The target is large ribosomal subunit protein eL18 from Methanosphaerula palustris: MTGRVKKTNPRLTSLITTLKDASRTGEVKIWRDIANRLEASTSAHAEVNISKINRYAAEGETILVPGKVLGSGMLNQSVRVAALNFSESAVSKIAKAQGTCMTIEELLANNPKGSRVRILR

The starting binder is an antibody Fv: VH: QVQLVQSGAEVKKPGASVKVSCKASGYTFTNLFMHWVRQAPGQGLEWMGYIIPFKGTTKYAQNFQDRVTMTRDTSISTAYMELSRLRSDDTAVYYCARTEVGPGYIAGFGYWGQGTTVTVSS VL: DIVMSQSPSSLSASVGDRVTITCKSSQSLLGGNFGRNYLAWYQQKPGKSPKLLIYWADKRESGVPDRFSGSGSGTDFTLTISSLQPEDFATYYCQQGFFETTFGQGTKLEIK

Predicted starting complex, target first:
Amino acid sequence: MTGRVKKTNPRLTSLITTLKDASRTGEVKIWRDIANRLEASTSAHAEVNISKINRYAAEGETILVPGKVLGSGMLNQSVRVAALNFSESAVSKIAKAQGTCMTIEELLANNPKGSRVRILR
Amino acid sequence: QVQLVQSGAEVKKPGASVKVSCKASGYTFTNLFMHWVRQAPGQGLEWMGYIIPFKGTTKYAQNFQDRVTMTRDTSISTAYMELSRLRSDDTAVYYCARTEVGPGYIAGFGYWGQGTTVTVSS
Amino acid sequence: DIVMSQSPSSLSASVGDRVTITCKSSQSLLGGNFGRNYLAWYQQKPGKSPKLLIYWADKRESGVPDRFSGSGSGTDFTLTISSLQPEDFATYYCQQGFFETTFGQGTKLEIK
């Protein structure tokens, strides 16, 4: 059962549709990639710990996790992170490092070009 | 500062079309969604759709799908909304609006044009 | 489509009163597990554009007096004005803030 699963969550359905619309004409391929990943079953969505974000974060980039951010590990830098969901400990660690948590919807609304976005999965 | 300045009032006959402009300043026009909202006299706010100016991608509310066209000219940072086959119940004030940024991501429209009154009468 | 229902349709109150306006959505507006509800409140005076008051259900927009507060989660939301001022009579709208957005029908607040 790999691949697409019909979604019943209105939030997720709306997000997937908007991402596909935003990727039209091929110049913003990141939104199509994210849409395809989110259409997969929930068990195939990314789960990314703080430690991985800390390892791969780069100044001026927003980290995009097509799934959930988990709170394991240390964070020693300010990061901007977009995801479907965050654990409570992940939100706390990002806030303490003076970073920003946002939803994928918020990232798309404020950066439809997809500039300076790094996907972690 | 962010400003959205709309074109002037219009009087139209039923069956005609109207095209309202919205000139954006104070931010990079291609970076954010632009929405259109209308309000008939004495009535509430009605969302009409959005455009993503970067590529001109649009989404229209179902009630307007057949009659509305949203476009933009990125060289002059201007969005347009055209409504065709006008009826008397299209008499309204038409607004362009932009989402707030920062902690206000997609949570609401922080910036509105001044509104354009369109009157449709026979 | 998400239907937004406001209550009451109109309200008369005096300066200094505490005013409560409610908004109910037909579907949950919770956008994640960290308390992000995509619900906004607007104030509109006659002849003027709407003005954003509250976003994410409970966050006050910059420049909005702290007598305005929002609360609620999921489907049930409230705008409260803790001590009504003469400049607060207006019509108030709630809005679900997803990309395909909808507004409540409005609540007209009149001063006695």
């Amino acid at each position: 059962m790999t691949g697409r699963v019909k979604k019943t969550n209105p939030r997720l359905t709306s997000l997937i549709t908007t991402l596909k619309d935003a990727s039209r004409t091929g110049e913003v391929k990141i939104w199509r990639d994210i849409a395809n990943r989110l259409e997969a079953s929930t068990s195939a969505h990314a789960e990314v710990n703080i430690s991985k974000i800390n390892r791969y974060a780069a100044e001026g980039e927003t980290i995009l996790v097509p799934g959930k951010v988990l709170g394991s590990g240390m964070l020693n830098q300010s990061v901007r992170v977009a995801a479907l969901n965050f654990s409570e400990s992940a939100v706390s660690k990002i806030a303490k490092a003076q970073g920003t948590c946002m939803t994928i919807e918020e990232l798309l609304a404020n950066n439809p070009k997809g500039s300076r976005v790094r996907i972690l999965r | 500062q962010v400003q959205l300045v709309q074109s002037g009032a219009e009087v139209k006959k039923p069956g005609a079309s109207v095209k309202v402009s919205c000139k954006a300043s104070g931010y990079t026009f291609t970076n954010l969604f632009m929405h259109w909202v209308r309000q008939a006299p004495g009535q509430g706010l009605e969302w009409m759709g959005y455009i993503i100016p970067f590529k001109g991608t649009t989404k229209y509310a179902q009630n307007f799908q057949d009659r509305v066209t949203m476009t933009r000219d990125t060289s002059i940072s201007t969005a347009y909304m055209e409504l065709s086959r006008l009826r008397s119940d299209d008499t309204a004030v038409y607004y362009c609006a932009r989402t707030e940024v920062g902690p206000g991501y997609i949570a609401g429209f922080g910036y509105w044009g001044q509104g354009t009154t369109v009157t449709v009468s026979s | 489509d998400i239907v937004m229902s406001q209550s009451p349709s109109s309200l008369s109150a005096s300066v200094g009163d505490r005013v409560t306006i409610t908004c109910k959505s037909s579907q949950s507006l919770l956008g994640g597990n960290f308390g992000r509800n995509y619900l906004a409140w607007y104030q509109q005076k006659p002849g003027k554009s709407p003005k954003l008051l509250i976003y994410w259900a409970d966050k006050r927009e910059s420049g909005v007096p702290d007598r305005f507060s929002g609360s609620g989660s999921g489907t049930d939301f409230t705008l409260t004005i803790s001590s009504l001022q003469p400049e607060d009579f207006a019509t108030y709208y709630c809005q679900q803030g997803f990309f395909e957005t909808t507004f409540g029908q409005g609540t007209k607040l009149e001063i006695k």

Residues are numbered sequentially along each chain. The prefixes H: and L: mark the antibody's heavy and light chains, and unprefixed residues belong to the target. All structures and binding effects here are computed, and none has been tested in an experiment.

The site centers on the target helix containing Glu105 to Asn110. L:Arg36 and L:Tyr38 make polar contacts with Glu106, while L:Phe99 rests against Thr18, Glu105, Leu108 and Ala109. On one flank, heavy-chain loops meet Pro112 and Lys113. On the other, CDR-L1 reaches Arg11 and Phe86. Each candidate is built on and compared with the baseline, the best design so far.

## Candidate 1

What does L:G31E do in CDR-L1? It ranks about the same, so the baseline stays. Glycine's backbone hydrogen bond to Arg11 gives way to glutamate packing against Thr103. The backbones of L:Ser28 and L:Leu29 take over bonding to Arg11, but L:Tyr38 loses its bond to Thr103, suggesting an even trade.

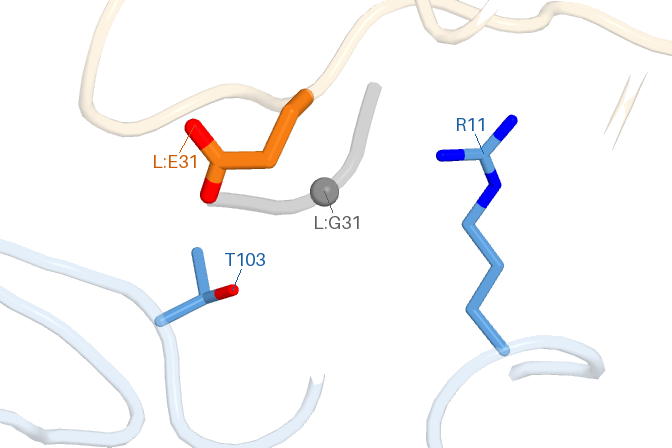
L:G31E with Arg11 and Thr103, showing the old side chain in gray, the new in orange and target residues in blue. Throughout, dashed lines are the polar contacts of just the one model drawn; the discussion ignores those that don't recur across predictions.

## Candidate 2

How does H:F54R/H:Y105G fare? The pair is predicted to bind far worse. H:Phe54 lies against Val28 and Lys113 in the baseline, and H:Tyr105 against Glu106. With both rings gone, the antibody has no reliable modeled position, and neither replacement can be singled out.

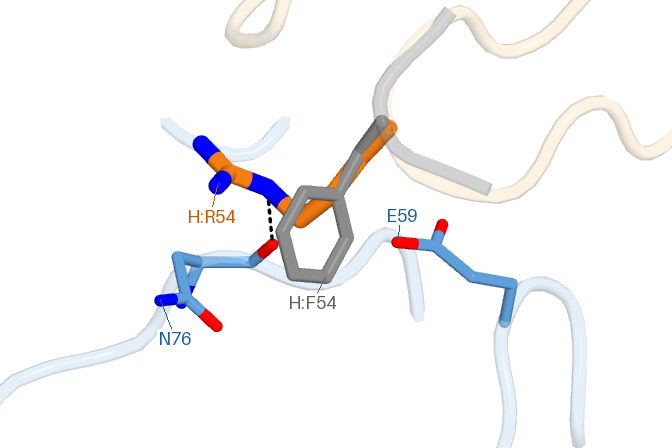
H:F54R with Glu59 and Asn76, the old binder overlaid on the new pose.

## Candidate 3

What follows from H:K55F/L:R36P? Predicted binding is essentially unchanged, and the pair is not kept. H:Lys55 only grazes Thr25, whereas phenylalanine reaches the nonpolar Ala22, Val28 and Pro112. L:Pro36 touches Thr103 but gives up arginine's salt bridge to Glu106 and hydrogen bond to the Cys101 backbone. A gain in one chain may offset a loss in the other.

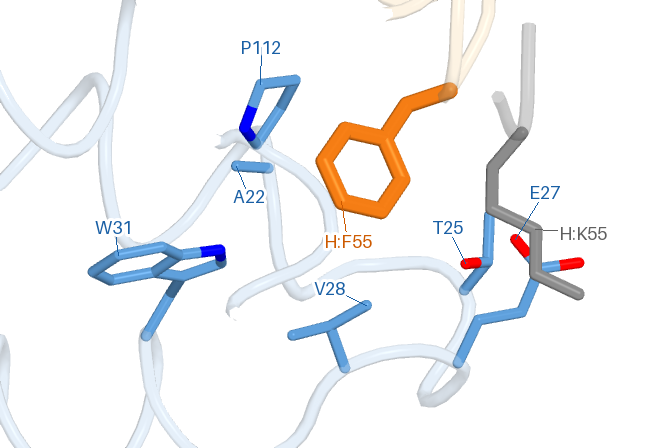
H:K55F among Ala22, Thr25, Val28 and Pro112.

## Candidate 4

Where does H:N31D/H:Y105G rank? It probably ranks worse. H:Asp31 turns a hydrogen bond with Lys113 into a salt bridge, while H:Gly105 keeps little of tyrosine's contact with Glu106. The lost packing may outweigh the new charge pair.

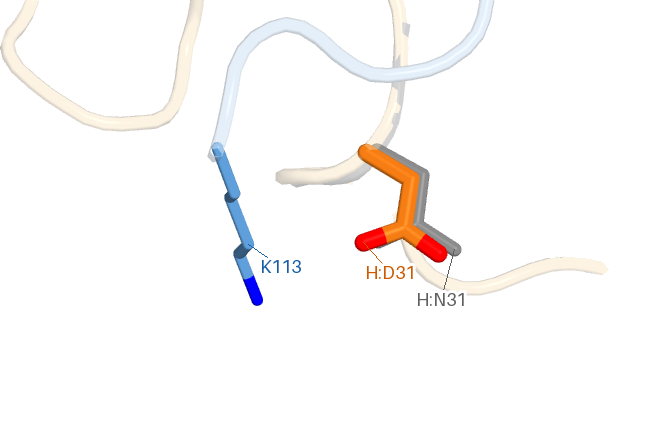
H:N31D beside Lys113.

## Candidate 5

What is the effect of H:I106R in CDR-H3? It is computed to be highly unfavorable. Isoleucine packs against Glu105 and Glu106, so a positive charge might seem suitable, yet arginine yields no dependable complex. The position may need a compact nonpolar shape more than an opposite charge.

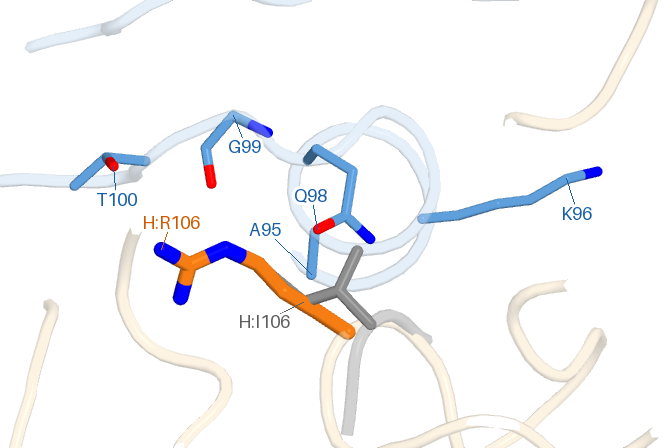
H:I106R with Ala95, Lys96, Gln98 and Thr100, the old binder overlaid on the new pose.

## Candidate 6

How does H:N31D/L:F34G compare? It ranks far worse. H:Asp31 again forms a salt bridge with Lys113. L:Phe34 covers Phe86, Val91 and Thr103, but glycine only brushes Phe86, and neighboring L:Asn33 lets go of Asn85. Uncovering this largely hydrophobic patch is a plausible cost, though it is not tested alone.

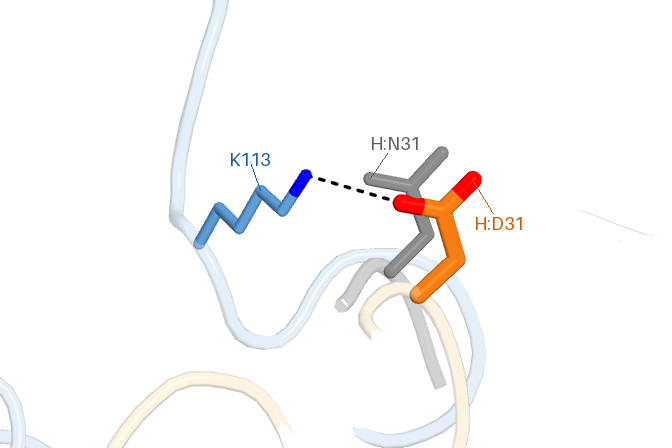
H:N31D and the target's Lys113.

## Candidate 7

What happens with H:F54Q/H:Y105G? The pair is predicted to weaken binding greatly. The rings that meet Val28, Lys113 and Glu106 are again removed, and the binding geometry becomes uncertain. Neutral glutamine fares like arginine, which points to lost packing more than to added charge.

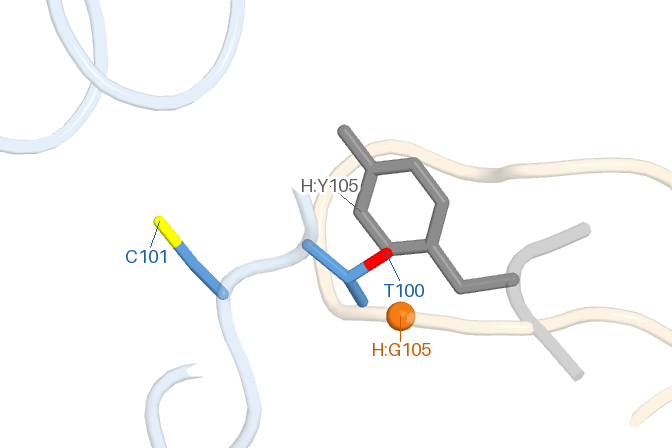
H:Y105G with Thr100 and Cys101, the old binder overlaid on the new pose.

## Candidate 8

What does H:L32F/L:G31M bring? It is predicted to bind worse. H:Leu32 sits against Asn110, whereas phenylalanine only skims Ala109 and Asn110, and H:Asn31 loses its bond to Lys113. L:Met31 exchanges glycine's backbone bond to Arg11 for packing against Arg11 and Glu105. Either change could contribute.

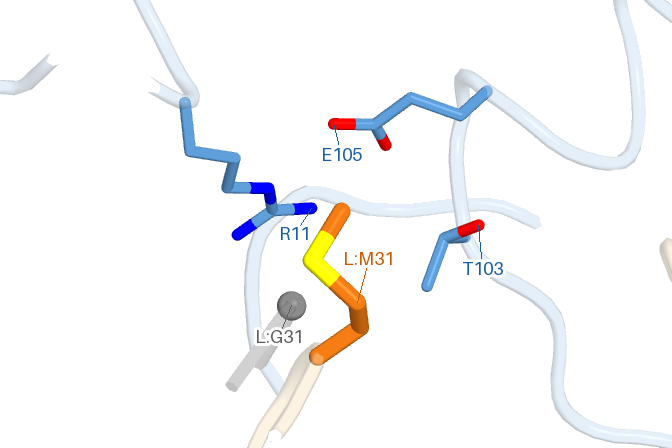
L:G31M with Arg11, Thr103 and Glu105.

## Candidate 9

How does H:L32M fare alone? It ranks worse. Methionine loosens leucine's contact with Asn110, and both H:Thr30 and H:Asn31 lose their hydrogen bonds to Lys113. Leucine's branched shape may help position this stretch of CDR-H1.

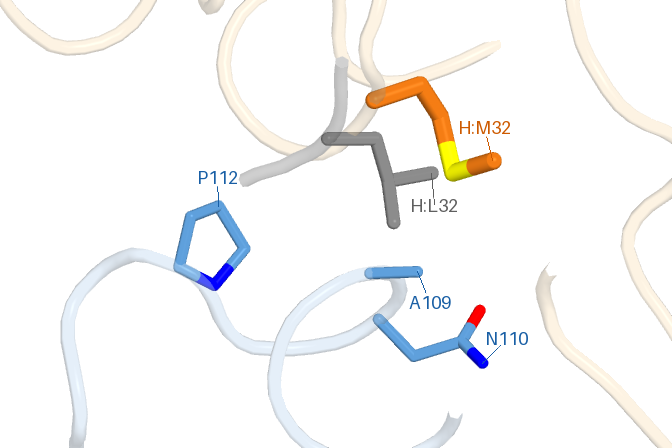
H:L32M with Ala109, Asn110 and Pro112.

## Candidate 10

What comes of L:G32H? It is computed to be strongly unfavorable. Glycine lies at the edge of contact with Arg11, Leu84 and Asn85, and histidine leaves the complex poorly defined. The loop may need glycine's small size or backbone freedom here.

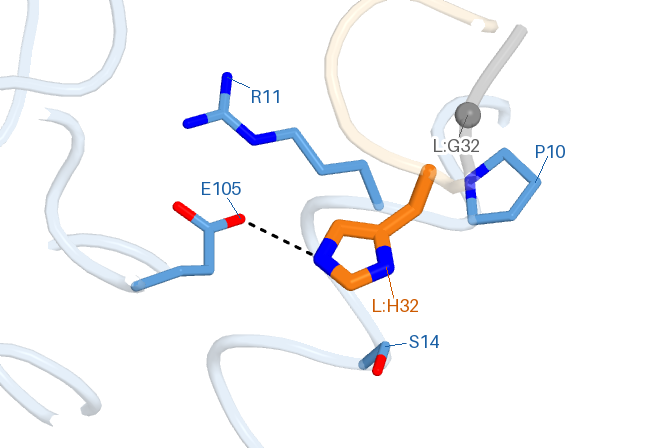
L:G32H with Pro10, Arg11, Ser14 and Glu105, the old binder overlaid on the new pose.

## Candidate 11

Where does L:G31E/L:F99Q stand? It is predicted to bind far worse, and no trustworthy arrangement emerges. Since L:G31E alone is neutral, suspicion falls on L:F99Q. A polar amide probably cannot replace the ring that spans two helices through Thr18, Glu105, Leu108 and Ala109.

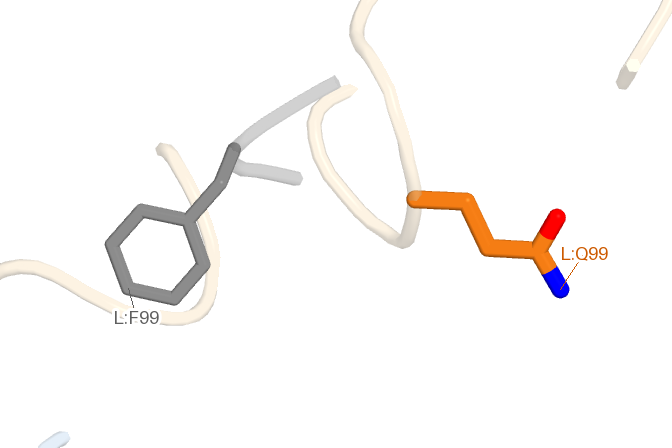
L:F99Q, the old binder overlaid on the new pose, with no target residue near enough to draw.

## Candidate 12

What does L:R36G do? It is predicted to weaken binding sharply. Arginine's links to Glu106 and the Cys101 backbone disappear, and the antibody cannot be placed with confidence. Candidate 3 survives losing those links, so either proline's rigidity and packing or the accompanying H:Phe55 may compensate there.

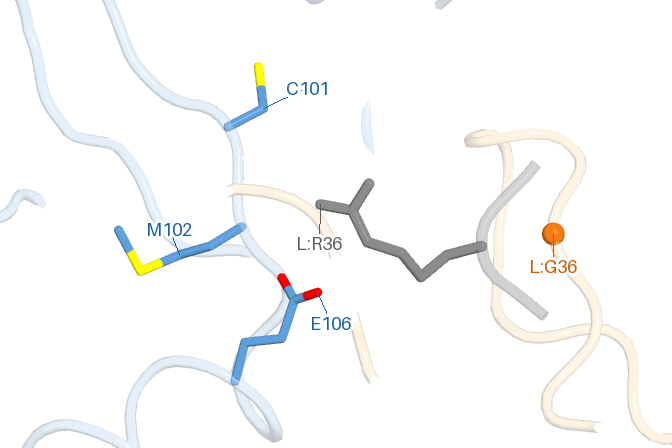
L:R36G with Cys101, Met102 and Glu106.

## Candidate 13

How does H:T30W/H:K59L turn out? It ranks far worse. In the baseline, H:Thr30 hydrogen bonds to Lys113 and H:Lys59 lightly touches Thr17 and Asp21. Hydrophobic replacements may suit these polar surroundings poorly, but the new model is too uncertain to show a cause.

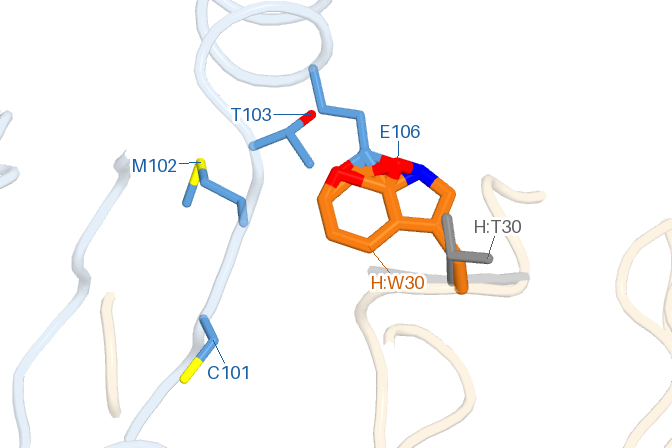
H:T30W with Cys101, Met102, Thr103 and Glu106, the old binder overlaid on the new pose.

## Candidate 14

And H:L32Y? It is predicted to bind far worse. No credible interface replaces the one in which leucine meets Asn110. Together with the phenylalanine and methionine results, this suggests that longer or bulkier side chains fit badly here.

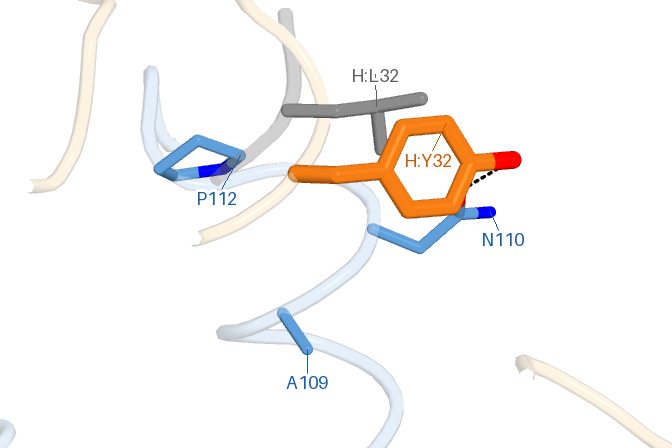
H:L32Y with Ala109, Asn110 and Pro112.

## Candidate 15

What is the effect of L:F34L? It is predicted to strengthen binding and becomes the baseline. Phenylalanine contacts Phe86, Val91 and Thr103, while leucine settles against Phe86, Cys101 and Met102. The smaller, branched side chain may fit this hydrophobic patch more closely. Elsewhere, H:Lys59 gains a salt bridge to Asp21.

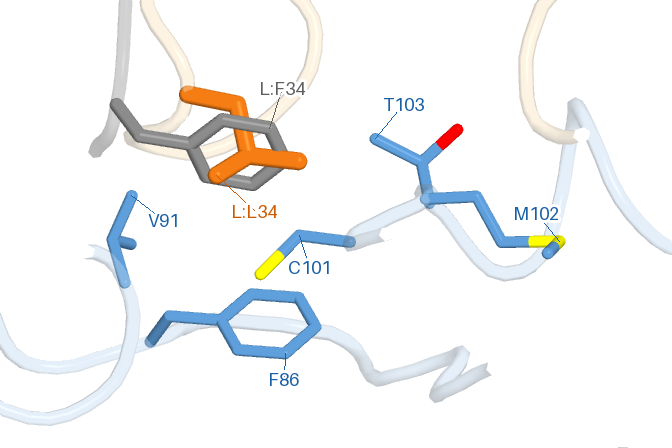
L:F34L among Phe86, Val91, Cys101, Met102 and Thr103.

## Candidate 16

What happens when L:L29Y/L:L30W is added? The design ranks better, and both replacements join the baseline. L:Leu29 has no stable target contact, but tyrosine lies against Arg11, whose flat, charged end generally suits aromatic rings. L:Trp30, like the leucine before it, only grazes Arg11. H:Thr57 gains a bond to Thr25, while the Asp21 salt bridge is lost. The two replacements' shares cannot be separated.

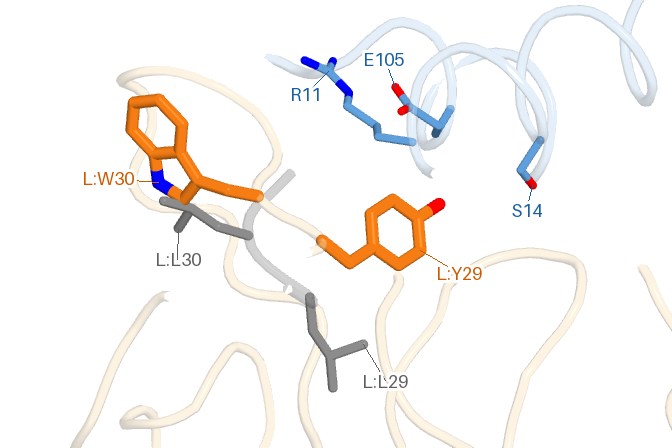
L:L29Y/L:L30W with Arg11, Ser14 and Glu105.

## Candidate 17

How does L:G31E/L:E61A fare on this baseline? It is computed to be favorable, and both replacements are kept. Glycine's faint contacts with Arg11, Leu84 and Thr103 give way to a hydrogen bond from L:Glu31 to Asn9, and L:Trp30 now packs against Arg11 and Thr103. Neither L:Glu61 nor L:Ala61 holds a target contact, so contacts do not explain any effect there. L:G31E is neutral in candidate 1, and the difference may come from the altered loop, L:E61A or both.

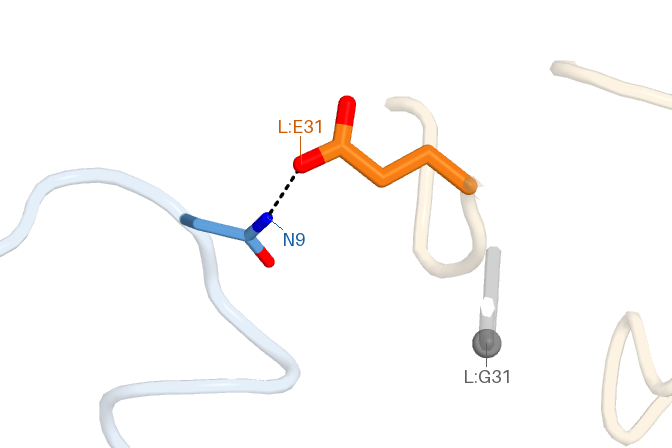
L:G31E with Asn9, the old binder overlaid on the new pose.

## Candidate 18

What does L:W30N/L:E31F change? It ranks about level, so the baseline stays. L:Asn30 trades tryptophan's packing against Arg11 and Thr103 for a backbone bond to Arg11. L:Phe31 gives up the Asn9 bond and rests against Arg11. An aromatic ring at either position may serve similarly.

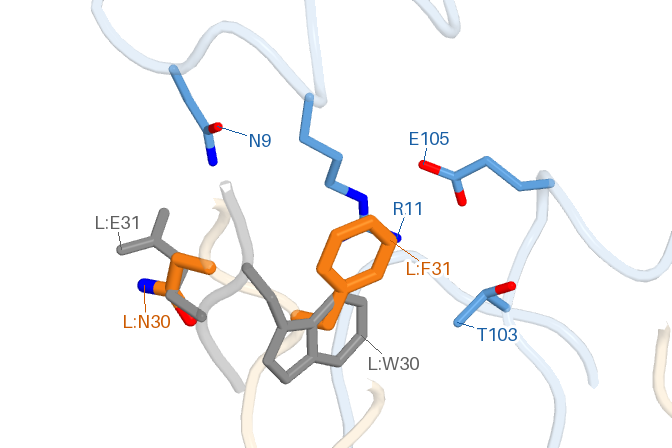
L:W30N/L:E31F with Asn9, Arg11, Thr103 and Glu105.

## The resulting design

Candidate 17 is the best overall. It carries L:L29Y/L:L30W/L:G31E/L:F34L/L:E61A, has a confidently modeled interface and is predicted to bind far better than the start.

Its sequence is: VH: QVQLVQSGAEVKKPGASVKVSCKASGYTFTNLFMHWVRQAPGQGLEWMGYIIPFKGTTKYAQNFQDRVTMTRDTSISTAYMELSRLRSDDTAVYYCARTEVGPGYIAGFGYWGQGTTVTVSS VL: DIVMSQSPSSLSASVGDRVTITCKSSQSYWEGNLGRNYLAWYQQKPGKSPKLLIYWADKRASGVPDRFSGSGSGTDFTLTISSLQPEDFATYYCQQGFFETTFGQGTKLEIK

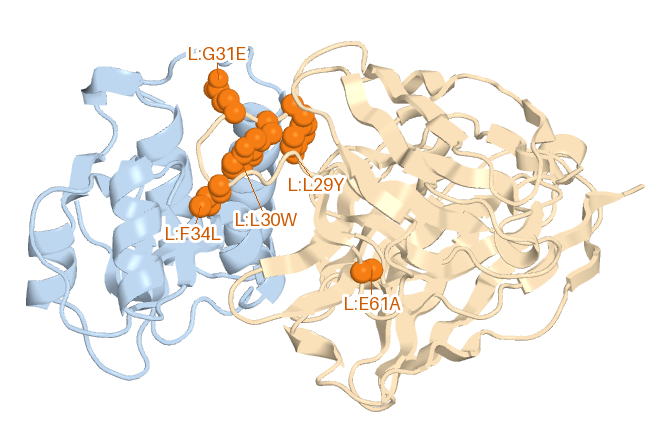
The final complex, with the target pale blue, the binder pale orange and side chains that differ from the start as orange spheres.

## What the predictions favor

At the center, the predictions favor polar partners for Glu106, supplied by L:Arg36 and L:Tyr38, and aromatic packing along its helix from L:Phe98 and L:Phe99. The patch formed by Phe86, Val91 and Met102 suits a hydrophobic side chain, with L:Leu34 preferred over phenylalanine. Around Arg11, the favored loop offers the rings of L:Tyr29 and L:Trp30, while L:Glu31 bonds to Asn9. The last two positions allow an alternative pairing.

In the heavy chain, the predictions favor keeping the branched H:Leu32 and H:Ile106 near Asn110. They also support retaining H:Phe54, against Pro112 and Lys113, and H:Tyr105, although these two are changed only in pairs.

The models argue against glycine in place of L:Leu34 or L:Arg36, bulk at L:Gly32 and, probably, a polar replacement for L:Phe99. They also caution against choosing by charge alone: arginine in place of H:Ile106 ranks far worse despite the two nearby glutamates.